Interviewer: The target is a flavodoxin-like domain-containing protein from the Terrabacteria group.

Target sequence: MMKNIVVYYSMTGNTESMAKKIASLVNAKCVSYDEVTVDDVLEYDNIVLGCPAMGSEELADEFKPLSDEILAKALGHKIFLFGSYGWGDGEWMRTWESDVKESGSTLGAAGLISNGDDSQIDSSELEAFVSAINA

Starting binder sequence: DDVDFADFDFKALKRALEEIDSLDEVAEFVDRLLRDGAPRLTPKQRKFVQNMGRDVGQLIDAADAGRMSAKADRREIRGFKKGLVSLLRAVANN

Computed backbone of the complex, before any changes:
Amino acid sequence: MMKNIVVYYSMTGNTESMAKKIASLVNAKCVSYDEVTVDDVLEYDNIVLGCPAMGSEELADEFKPLSDEILAKALGHKIFLFGSYGWGDGEWMRTWESDVKESGSTLGAAGLISNGDDSQIDSSELEAFVSAINA
Amino acid sequence: DDVDFADFDFKALKRALEEIDSLDEVAEFVDRLLRDGAPRLTPKQRKFVQNMGRDVGQLIDAADAGRMSAKADRREIRGFKKGLVSLLRAVANN
């Protein structure tokens, strides 16, 4: 059985709500970025990372160092990405997906985005994302 | 305050926007766009502004709760101003 972890950063709670919904659907440990070490995360088979679009479509400064270190070390893991945005067009997620691919890690699914909290996630996209984690 | 949002003069609005340096001022600008500038906005543009209003409101709540550093505050203000300039330019071309 695959072991899943969701690690997130959330400023306003929107990404946290997504993290908790995803973790419930894939039976994952769900932790905030500051509650876990990279070594702990690397013990899991599927690593699900959540971060909102900040500023003009950027990863949060609070989360980026953890994400970068995980990507540098996660050679045998599947990486999944999610996050909330307010008003942009998803550029932060496209950049983050590129970082995963350039790191040599496996991006397990298209990044899951929401224009708001977990209630705004497209249901068919959520289903595809969850199915990919559970596959 | 001197700027007429209903008249929608791009250069005047952009100049007013450049003077903004707080999330509260961003929120007020967005609110005036929705209140006074609404007839100039397409439905997609109105939704964009509504989403900004929701987002800046949530960030103000986070700041009031002590969750926003000065660096994060400046980053968000810069992002909103950049997004609003792009919106204003788009509206001017309607």

Designer: All structures and binding outcomes here are computed predictions, not laboratory measurements.

Interviewer: What happens with p.Val56Ala and p.Gln58Glu, both in the binder's helix 3?

Designer: The pair is expected to hurt badly. Position 56 has no lasting target contact either way, and Glu58, like the glutamine, rests against target Thr12 and hydrogen-bonds to Asn14. Elsewhere, binder Arg54 loses its bond to the target's Asn115 backbone, and binder Ala62 leaves target Met11. Either the added charge or the smaller side chain could be responsible. The starting design remains the parent, the best so far, on which new designs are built.

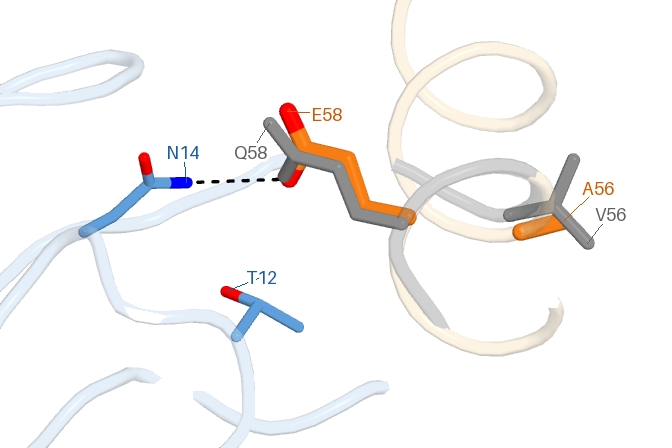
Binder mutations p.Gln58Glu and p.Val56Ala, with old side chains gray, new ones orange, and target Thr12 and Asn14 blue. In every panel, a dashed line is a polar contact in that particular model; only those that persist from model to model count as bonds in the text.

Interviewer: And p.Asp21Glu, in a binder loop?

Designer: That is a large predicted loss. Neither residue stays in touch with the target, yet the interface shifts. Binder Asp55 trades its hold on the target's Trp87 side chain for that residue's backbone and Met54. Binder Arg75 slips off target Met54, while binder Leu59 reaches target Met11. The contacts don't explain how this mutation causes that.

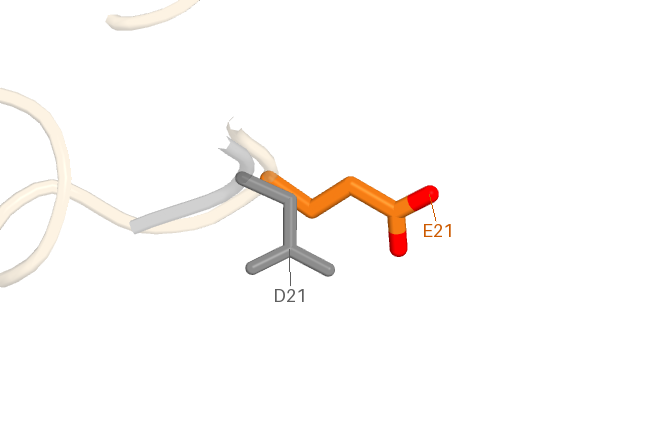
The binder's p.Asp21Glu, with no target residue near enough to draw.

Interviewer: How about p.Ala62Val in helix 3 with p.Glu76Tyr in helix 4?

Designer: This design is predicted to bind more weakly. Val62 keeps alanine's contact with target Met11 and adds Thr12. Tyr76 still lies against target Met54 and adds Met11, but lacks glutamate's hydrogen bond to the Gly55 backbone. Binder Arg75 gains a salt bridge to target Glu58. Perhaps the additions cannot repay the lost bond, though the two mutations' effects aren't separated.

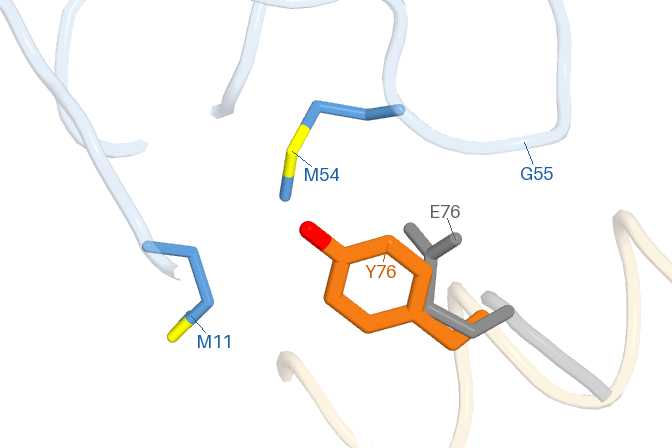
The binder's p.Glu76Tyr beside target Met11, Met54 and Gly55.

Interviewer: What if p.Met52Phe, in helix 3, accompanies p.Gln58Glu?

Designer: Predicted binding falls sharply. In the parent, Met52 leans on target Trp87 and Gln58 meets target Thr12 and Asn14, but this design cannot be placed reliably on the target. A rigid ring might fit less easily than flexible methionine, although Glu58 is also a suspect, having appeared in an earlier loss.

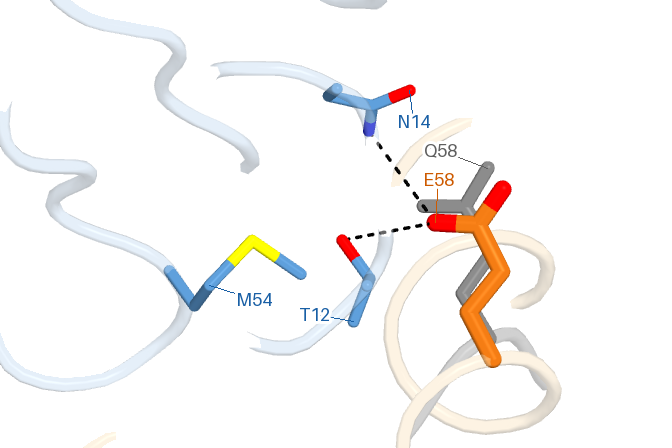
The binder's p.Gln58Glu with target Thr12, Asn14 and Met54.

Interviewer: What does p.Ala38Gly do in helix 2?

Designer: It is expected to hurt a great deal. Position 38 has no persistent target contact before or after. Still, binder Asp55 moves from the target's Trp87 side chain to its backbone, and target Met11 gains binder Leu59 while losing binder Ala62. Glycine tends to loosen helices, so the effect may travel through the fold.

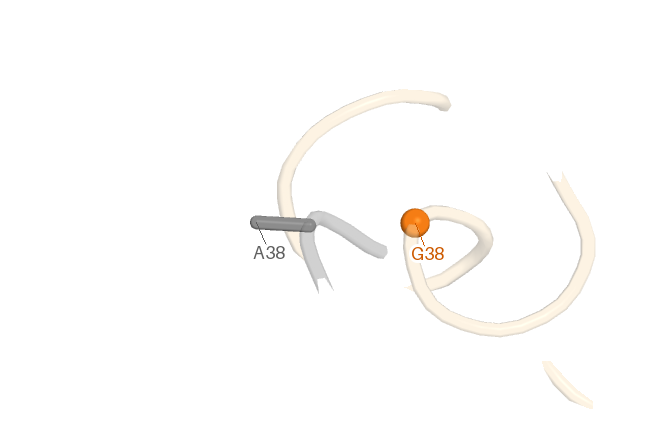
The binder's p.Ala38Gly, too far from the target for any target residue to appear.

Interviewer: And p.Lys71Arg, in helix 4?

Designer: Much weaker binding is predicted. Lys71 only grazes target Asp61, and with arginine the binding arrangement becomes uncertain. The positive charge is preserved, so the broader end of the side chain may matter, but such a faint original contact explains little.

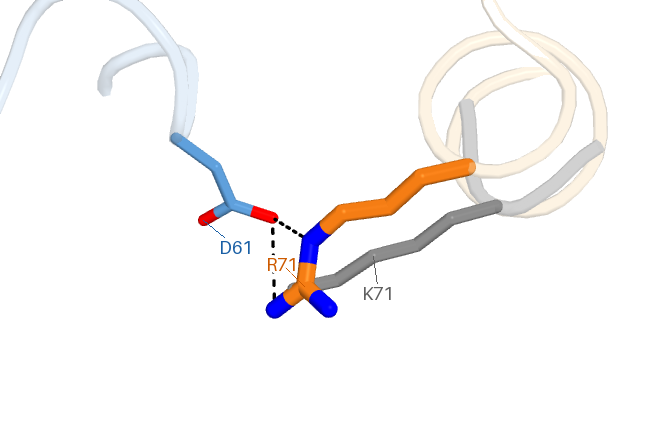
The binder's p.Lys71Arg near target Asp61.

Interviewer: One turn along that helix, how does p.Arg75Tyr fare?

Designer: It brings a large predicted loss. Arg75 lies against target Met54 and forms a salt bridge with Asp61. Tyrosine gives up both, instead touching and hydrogen-bonding to target Glu58. This target loop is acidic, so a neutral ring is probably a poor substitute for a positive charge.

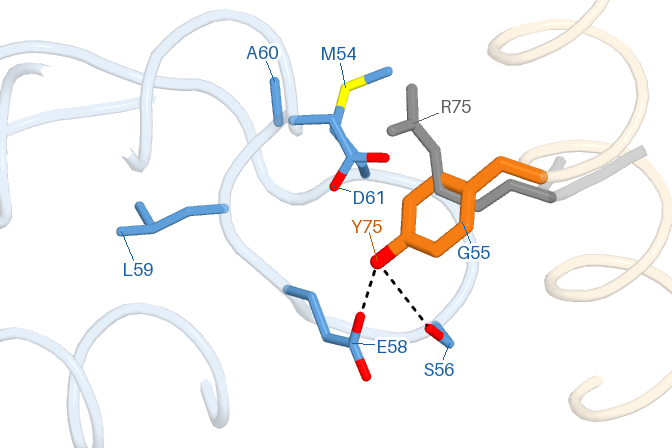
The binder's p.Arg75Tyr by the target loop that includes Met54, Glu58 and Asp61.

Interviewer: What about p.Arg67Glu, in the loop between helices 3 and 4?

Designer: The design is predicted to bind far more weakly. Arg67 donates a hydrogen bond to the backbone of target Met11. The mutant has no dependable placement to inspect, but a charged glutamate cannot donate that bond, which is a plausible cause.

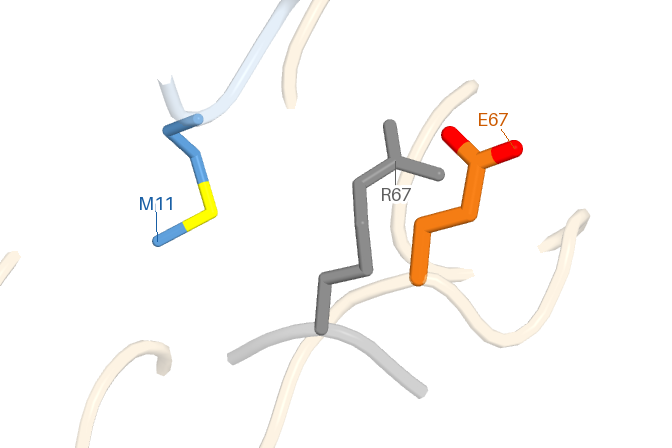
The binder's p.Arg67Glu next to target Met11.

Interviewer: How do p.Leu59Ile in helix 3 and p.Phe80Gly in helix 4 do together?

Designer: They are expected to hurt severely. The parent's Leu59 sits against target Thr12 and its Phe80 against target Trp87, while the new contacts are unresolved. Glycine removes an entire aromatic ring, and isoleucine moves a branch closer to the backbone. Either could spoil the fit.

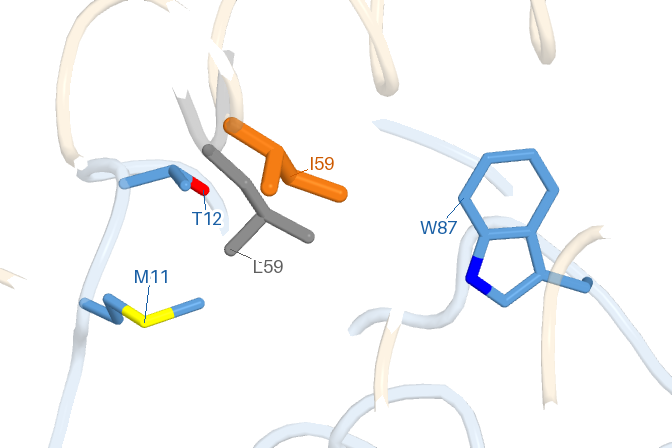
The binder's p.Leu59Ile among target Met11, Thr12 and Trp87.

Interviewer: And p.Ala62Glu on its own?

Designer: The predicted loss is large. Ala62 nestles against target Met11, and with glutamate no trustworthy complex emerges. My inference is that a longer, charged side chain is ill suited to a close approach to that nonpolar methionine.

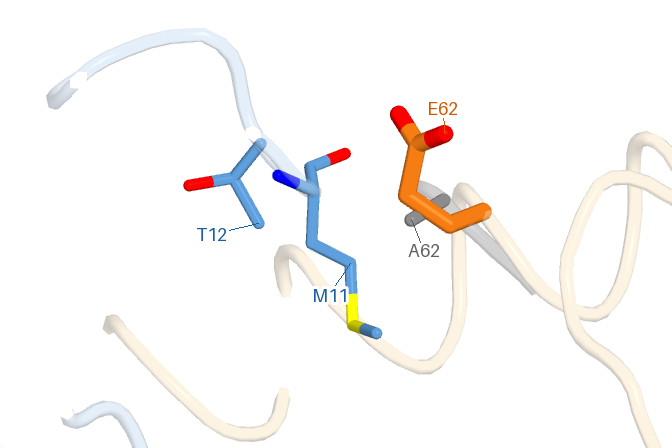
The binder's p.Ala62Glu facing target Met11 and Thr12.

Interviewer: What comes of combining p.Asp55Glu, in helix 3, with p.Arg75Tyr?

Designer: Binding is expected to be much weaker. The parent's Asp55 fits against target Gly86 and Trp87 and hydrogen-bonds to the latter, while its Arg75 pairs with target Asp61. Where the replacements sit is unclear. Since p.Arg75Tyr alone is already very costly, this says little about glutamate at 55.

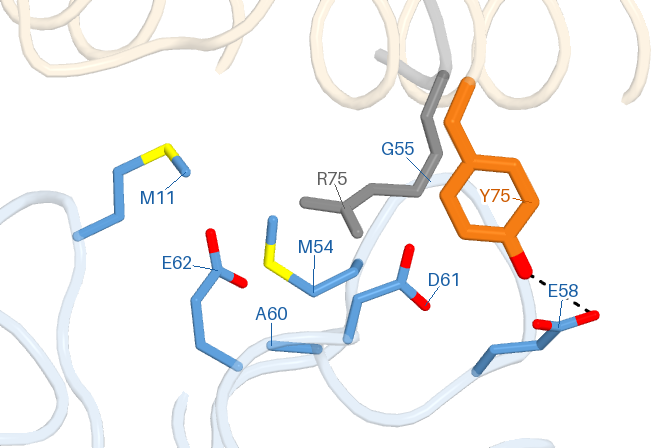
The binder's p.Arg75Tyr with target residues including Met54, Glu58, Asp61 and Glu62.

Interviewer: How about p.Arg54Lys, in helix 3?

Designer: It is expected to hurt greatly. Arg54 rests on target Asn115 and hydrogen-bonds to both its side chain and its backbone. The lysine design settles into no convincing arrangement. Lysine keeps the charge but lacks arginine's flat, branched array of hydrogen-bond donors, which may be what this spot needs.

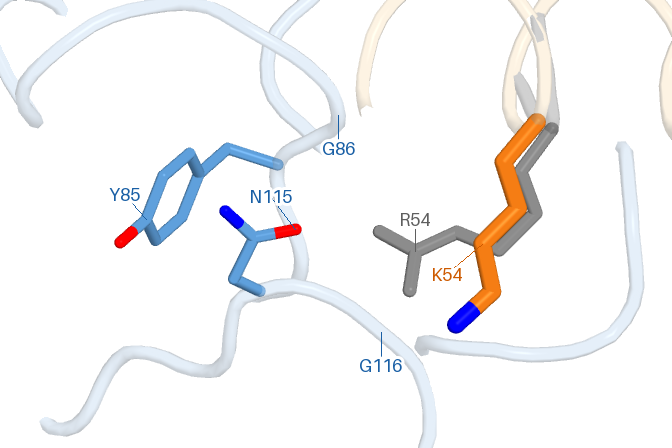
The binder's p.Arg54Lys near target Tyr85, Gly86, Asn115 and Gly116.

Interviewer: And p.Gln58Arg?

Designer: Predicted binding drops steeply. Glutamine's contacts with target Thr12 and Asn14 give way to a complex too uncertain to read. The glutamate designs also do poorly, so a neutral, medium-sized amide may suit this place, although those designs carry other mutations too.

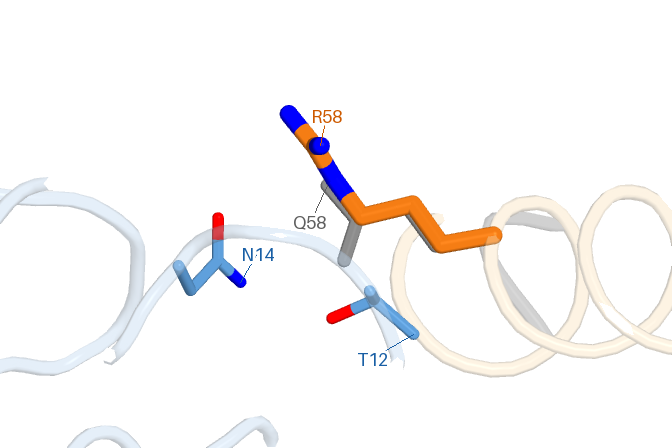
The binder's p.Gln58Arg alongside target Thr12 and Asn14.

Interviewer: What happens with p.Asp55His in helix 3 and p.Val91Ile in helix 4?

Designer: This design is predicted to bind more tightly, and it becomes the parent. His55 lies against target Gly86 and Trp87 as aspartate does, but without the hydrogen bond. Position 91 has no regular target contact with either residue. Binder Arg75 leaves target Met54, gaining a salt bridge to target Glu58 and a hydrogen bond to the target's Leu59 backbone. Histidine's ring may suit the tryptophan better than a charged carboxylate does, but Ile91 could help through the fold, so neither gets sole credit.

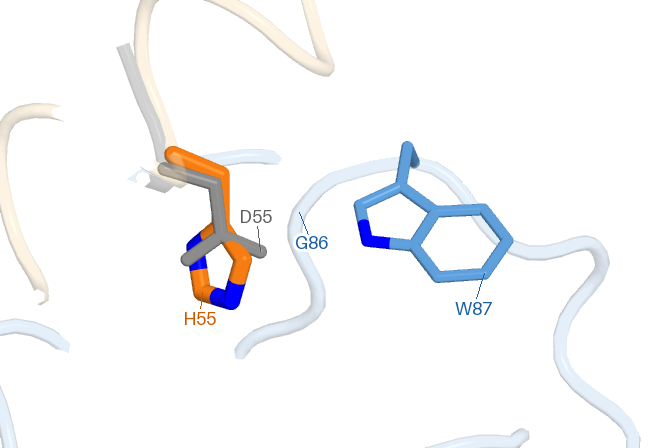
The binder's p.Asp55His against target Gly86 and Trp87.

Interviewer: On that parent, what does p.Phe48Leu do in helix 3?

Designer: It gives a predicted gain. Both phenylalanine and leucine touch target Trp87, so a change of partner isn't the explanation. Leucine stays hydrophobic while being smaller, and may fit more comfortably among the side chains around that tryptophan. The parent now carries Leu48, His55 and Ile91.

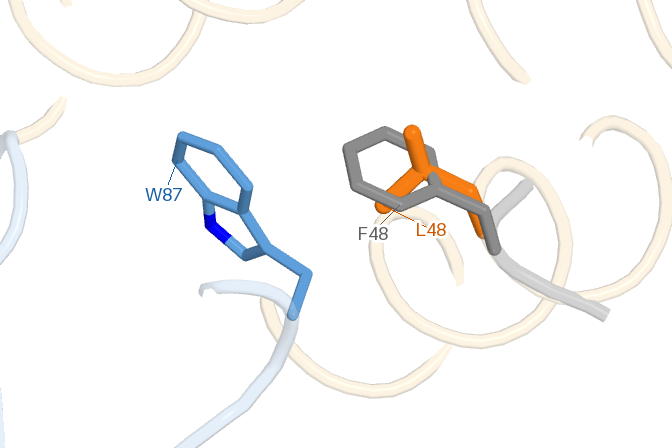
The binder's p.Phe48Leu beside target Trp87.

Interviewer: How about p.Met52Phe together with p.Ala62Val?

Designer: Far weaker binding is predicted. Phe52 keeps methionine's contact with target Trp87, but binder Leu48, Asn51 and His55 all lose theirs. Val62 touches target Thr12 as well as Met11, binder Leu59 gains target Met11, and binder Arg54 bonds to the target's Asn115 backbone. The new ring may crowd its neighbours off the tryptophan. Both mutations appear in earlier losses, though neither appears alone.

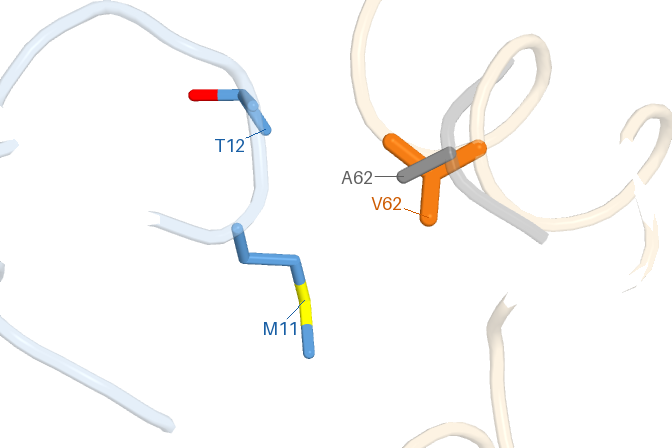
The binder's p.Ala62Val with target Met11 and Thr12.

Interviewer: And p.Ile77Val with p.Ser86Pro, both in helix 4?

Designer: The pair is expected to hurt. Neither position engages the target consistently, before or after, so the contacts offer no explanation. Proline can disrupt a helix, and valine could leave a small gap within the binder.

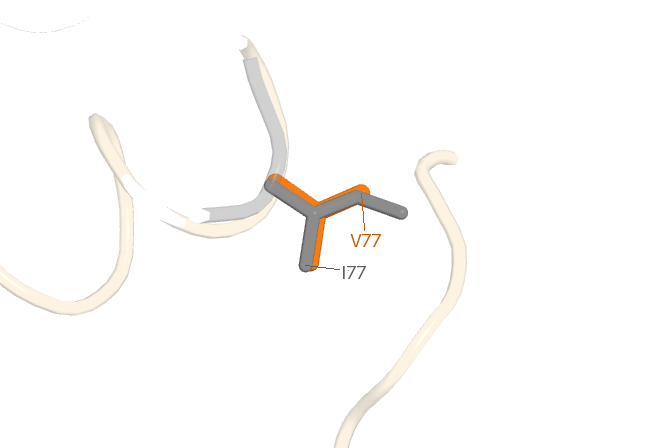
The binder's p.Ile77Val, with no target residue within drawing range.

Interviewer: What about p.Met68Pro, in the loop before helix 4, with p.Gly79Ser in that helix?

Designer: That is a large predicted loss, and the parent stays. Gly79 only brushes target Gly55, Ser56 and Trp87, whereas serine sits against Gly55 and hydrogen-bonds to its backbone. However, Pro68 lacks methionine's contact with target Met11, binder Ala62 also loses Met11, and binder Glu76 comes away from target Met54. The lost nonpolar contact may outweigh the new bond.

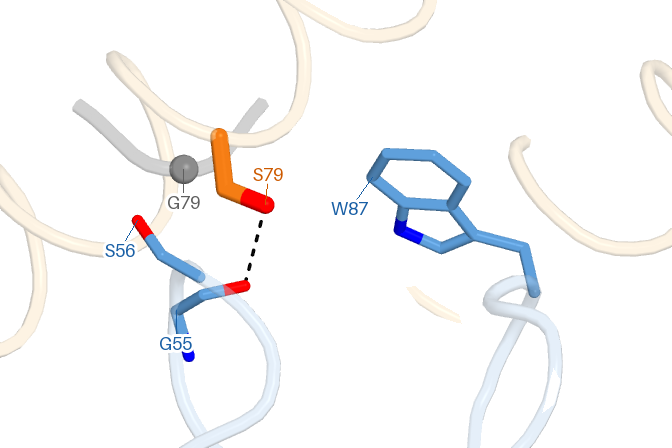
The binder's p.Gly79Ser near target Gly55, Ser56 and Trp87.

Interviewer: Which design is best overall?

Designer: The one carrying p.Phe48Leu, p.Asp55His and p.Val91Ile. It is predicted to bind much more tightly than the start, and its interface is modelled with confidence.

Final sequence: DDVDFADFDFKALKRALEEIDSLDEVAEFVDRLLRDGAPRLTPKQRKLVQNMGRHVGQLIDAADAGRMSAKADRREIRGFKKGLVSLLRAIANN

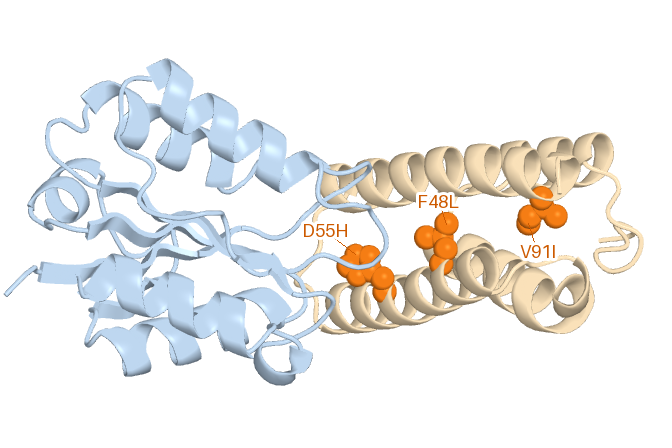
The whole final complex, with the target pale blue, the binder pale orange, and side chains that differ from the start as orange spheres.

Interviewer: So what does this target want from a binder?

Designer: The predictions favor a close, largely nonpolar fit around target Trp87, supplied by binder Leu48, Asn51, Met52, His55 and Phe80. Leucine is preferred to phenylalanine at 48, while histidine at 55 is supported only in company with Ile91. At the target's Met11, Thr12 and Asn14, they favor a neutral amide at binder position 58, hydrophobic Leu59 and Met68, and a small Ala62.

Polar contacts complete the site. Binder Arg54 hydrogen-bonds to target Asn115, binder Arg67 to the target's Met11 backbone, and binder Glu76 to the target's Gly55 backbone. The target's acidic loop is matched by positive charge, with binder Lys71 pairing with its Asp61, and binder Arg75 with its Glu58 and Asp61.

The predictions argue against glutamate at binder positions 62 or 67, arginine at 58 and tyrosine at 75. Extra bulk at 52 or 62, glutamate at 58 and the prolines are suspect too, though only from paired mutations. Keeping a charge is no guarantee, as positions 21, 54 and 71 show, and a helix glycine can be costly even away from the interface. Above all, designs that add contacts while loosening the hold on target Trp87 are predicted to bind more weakly.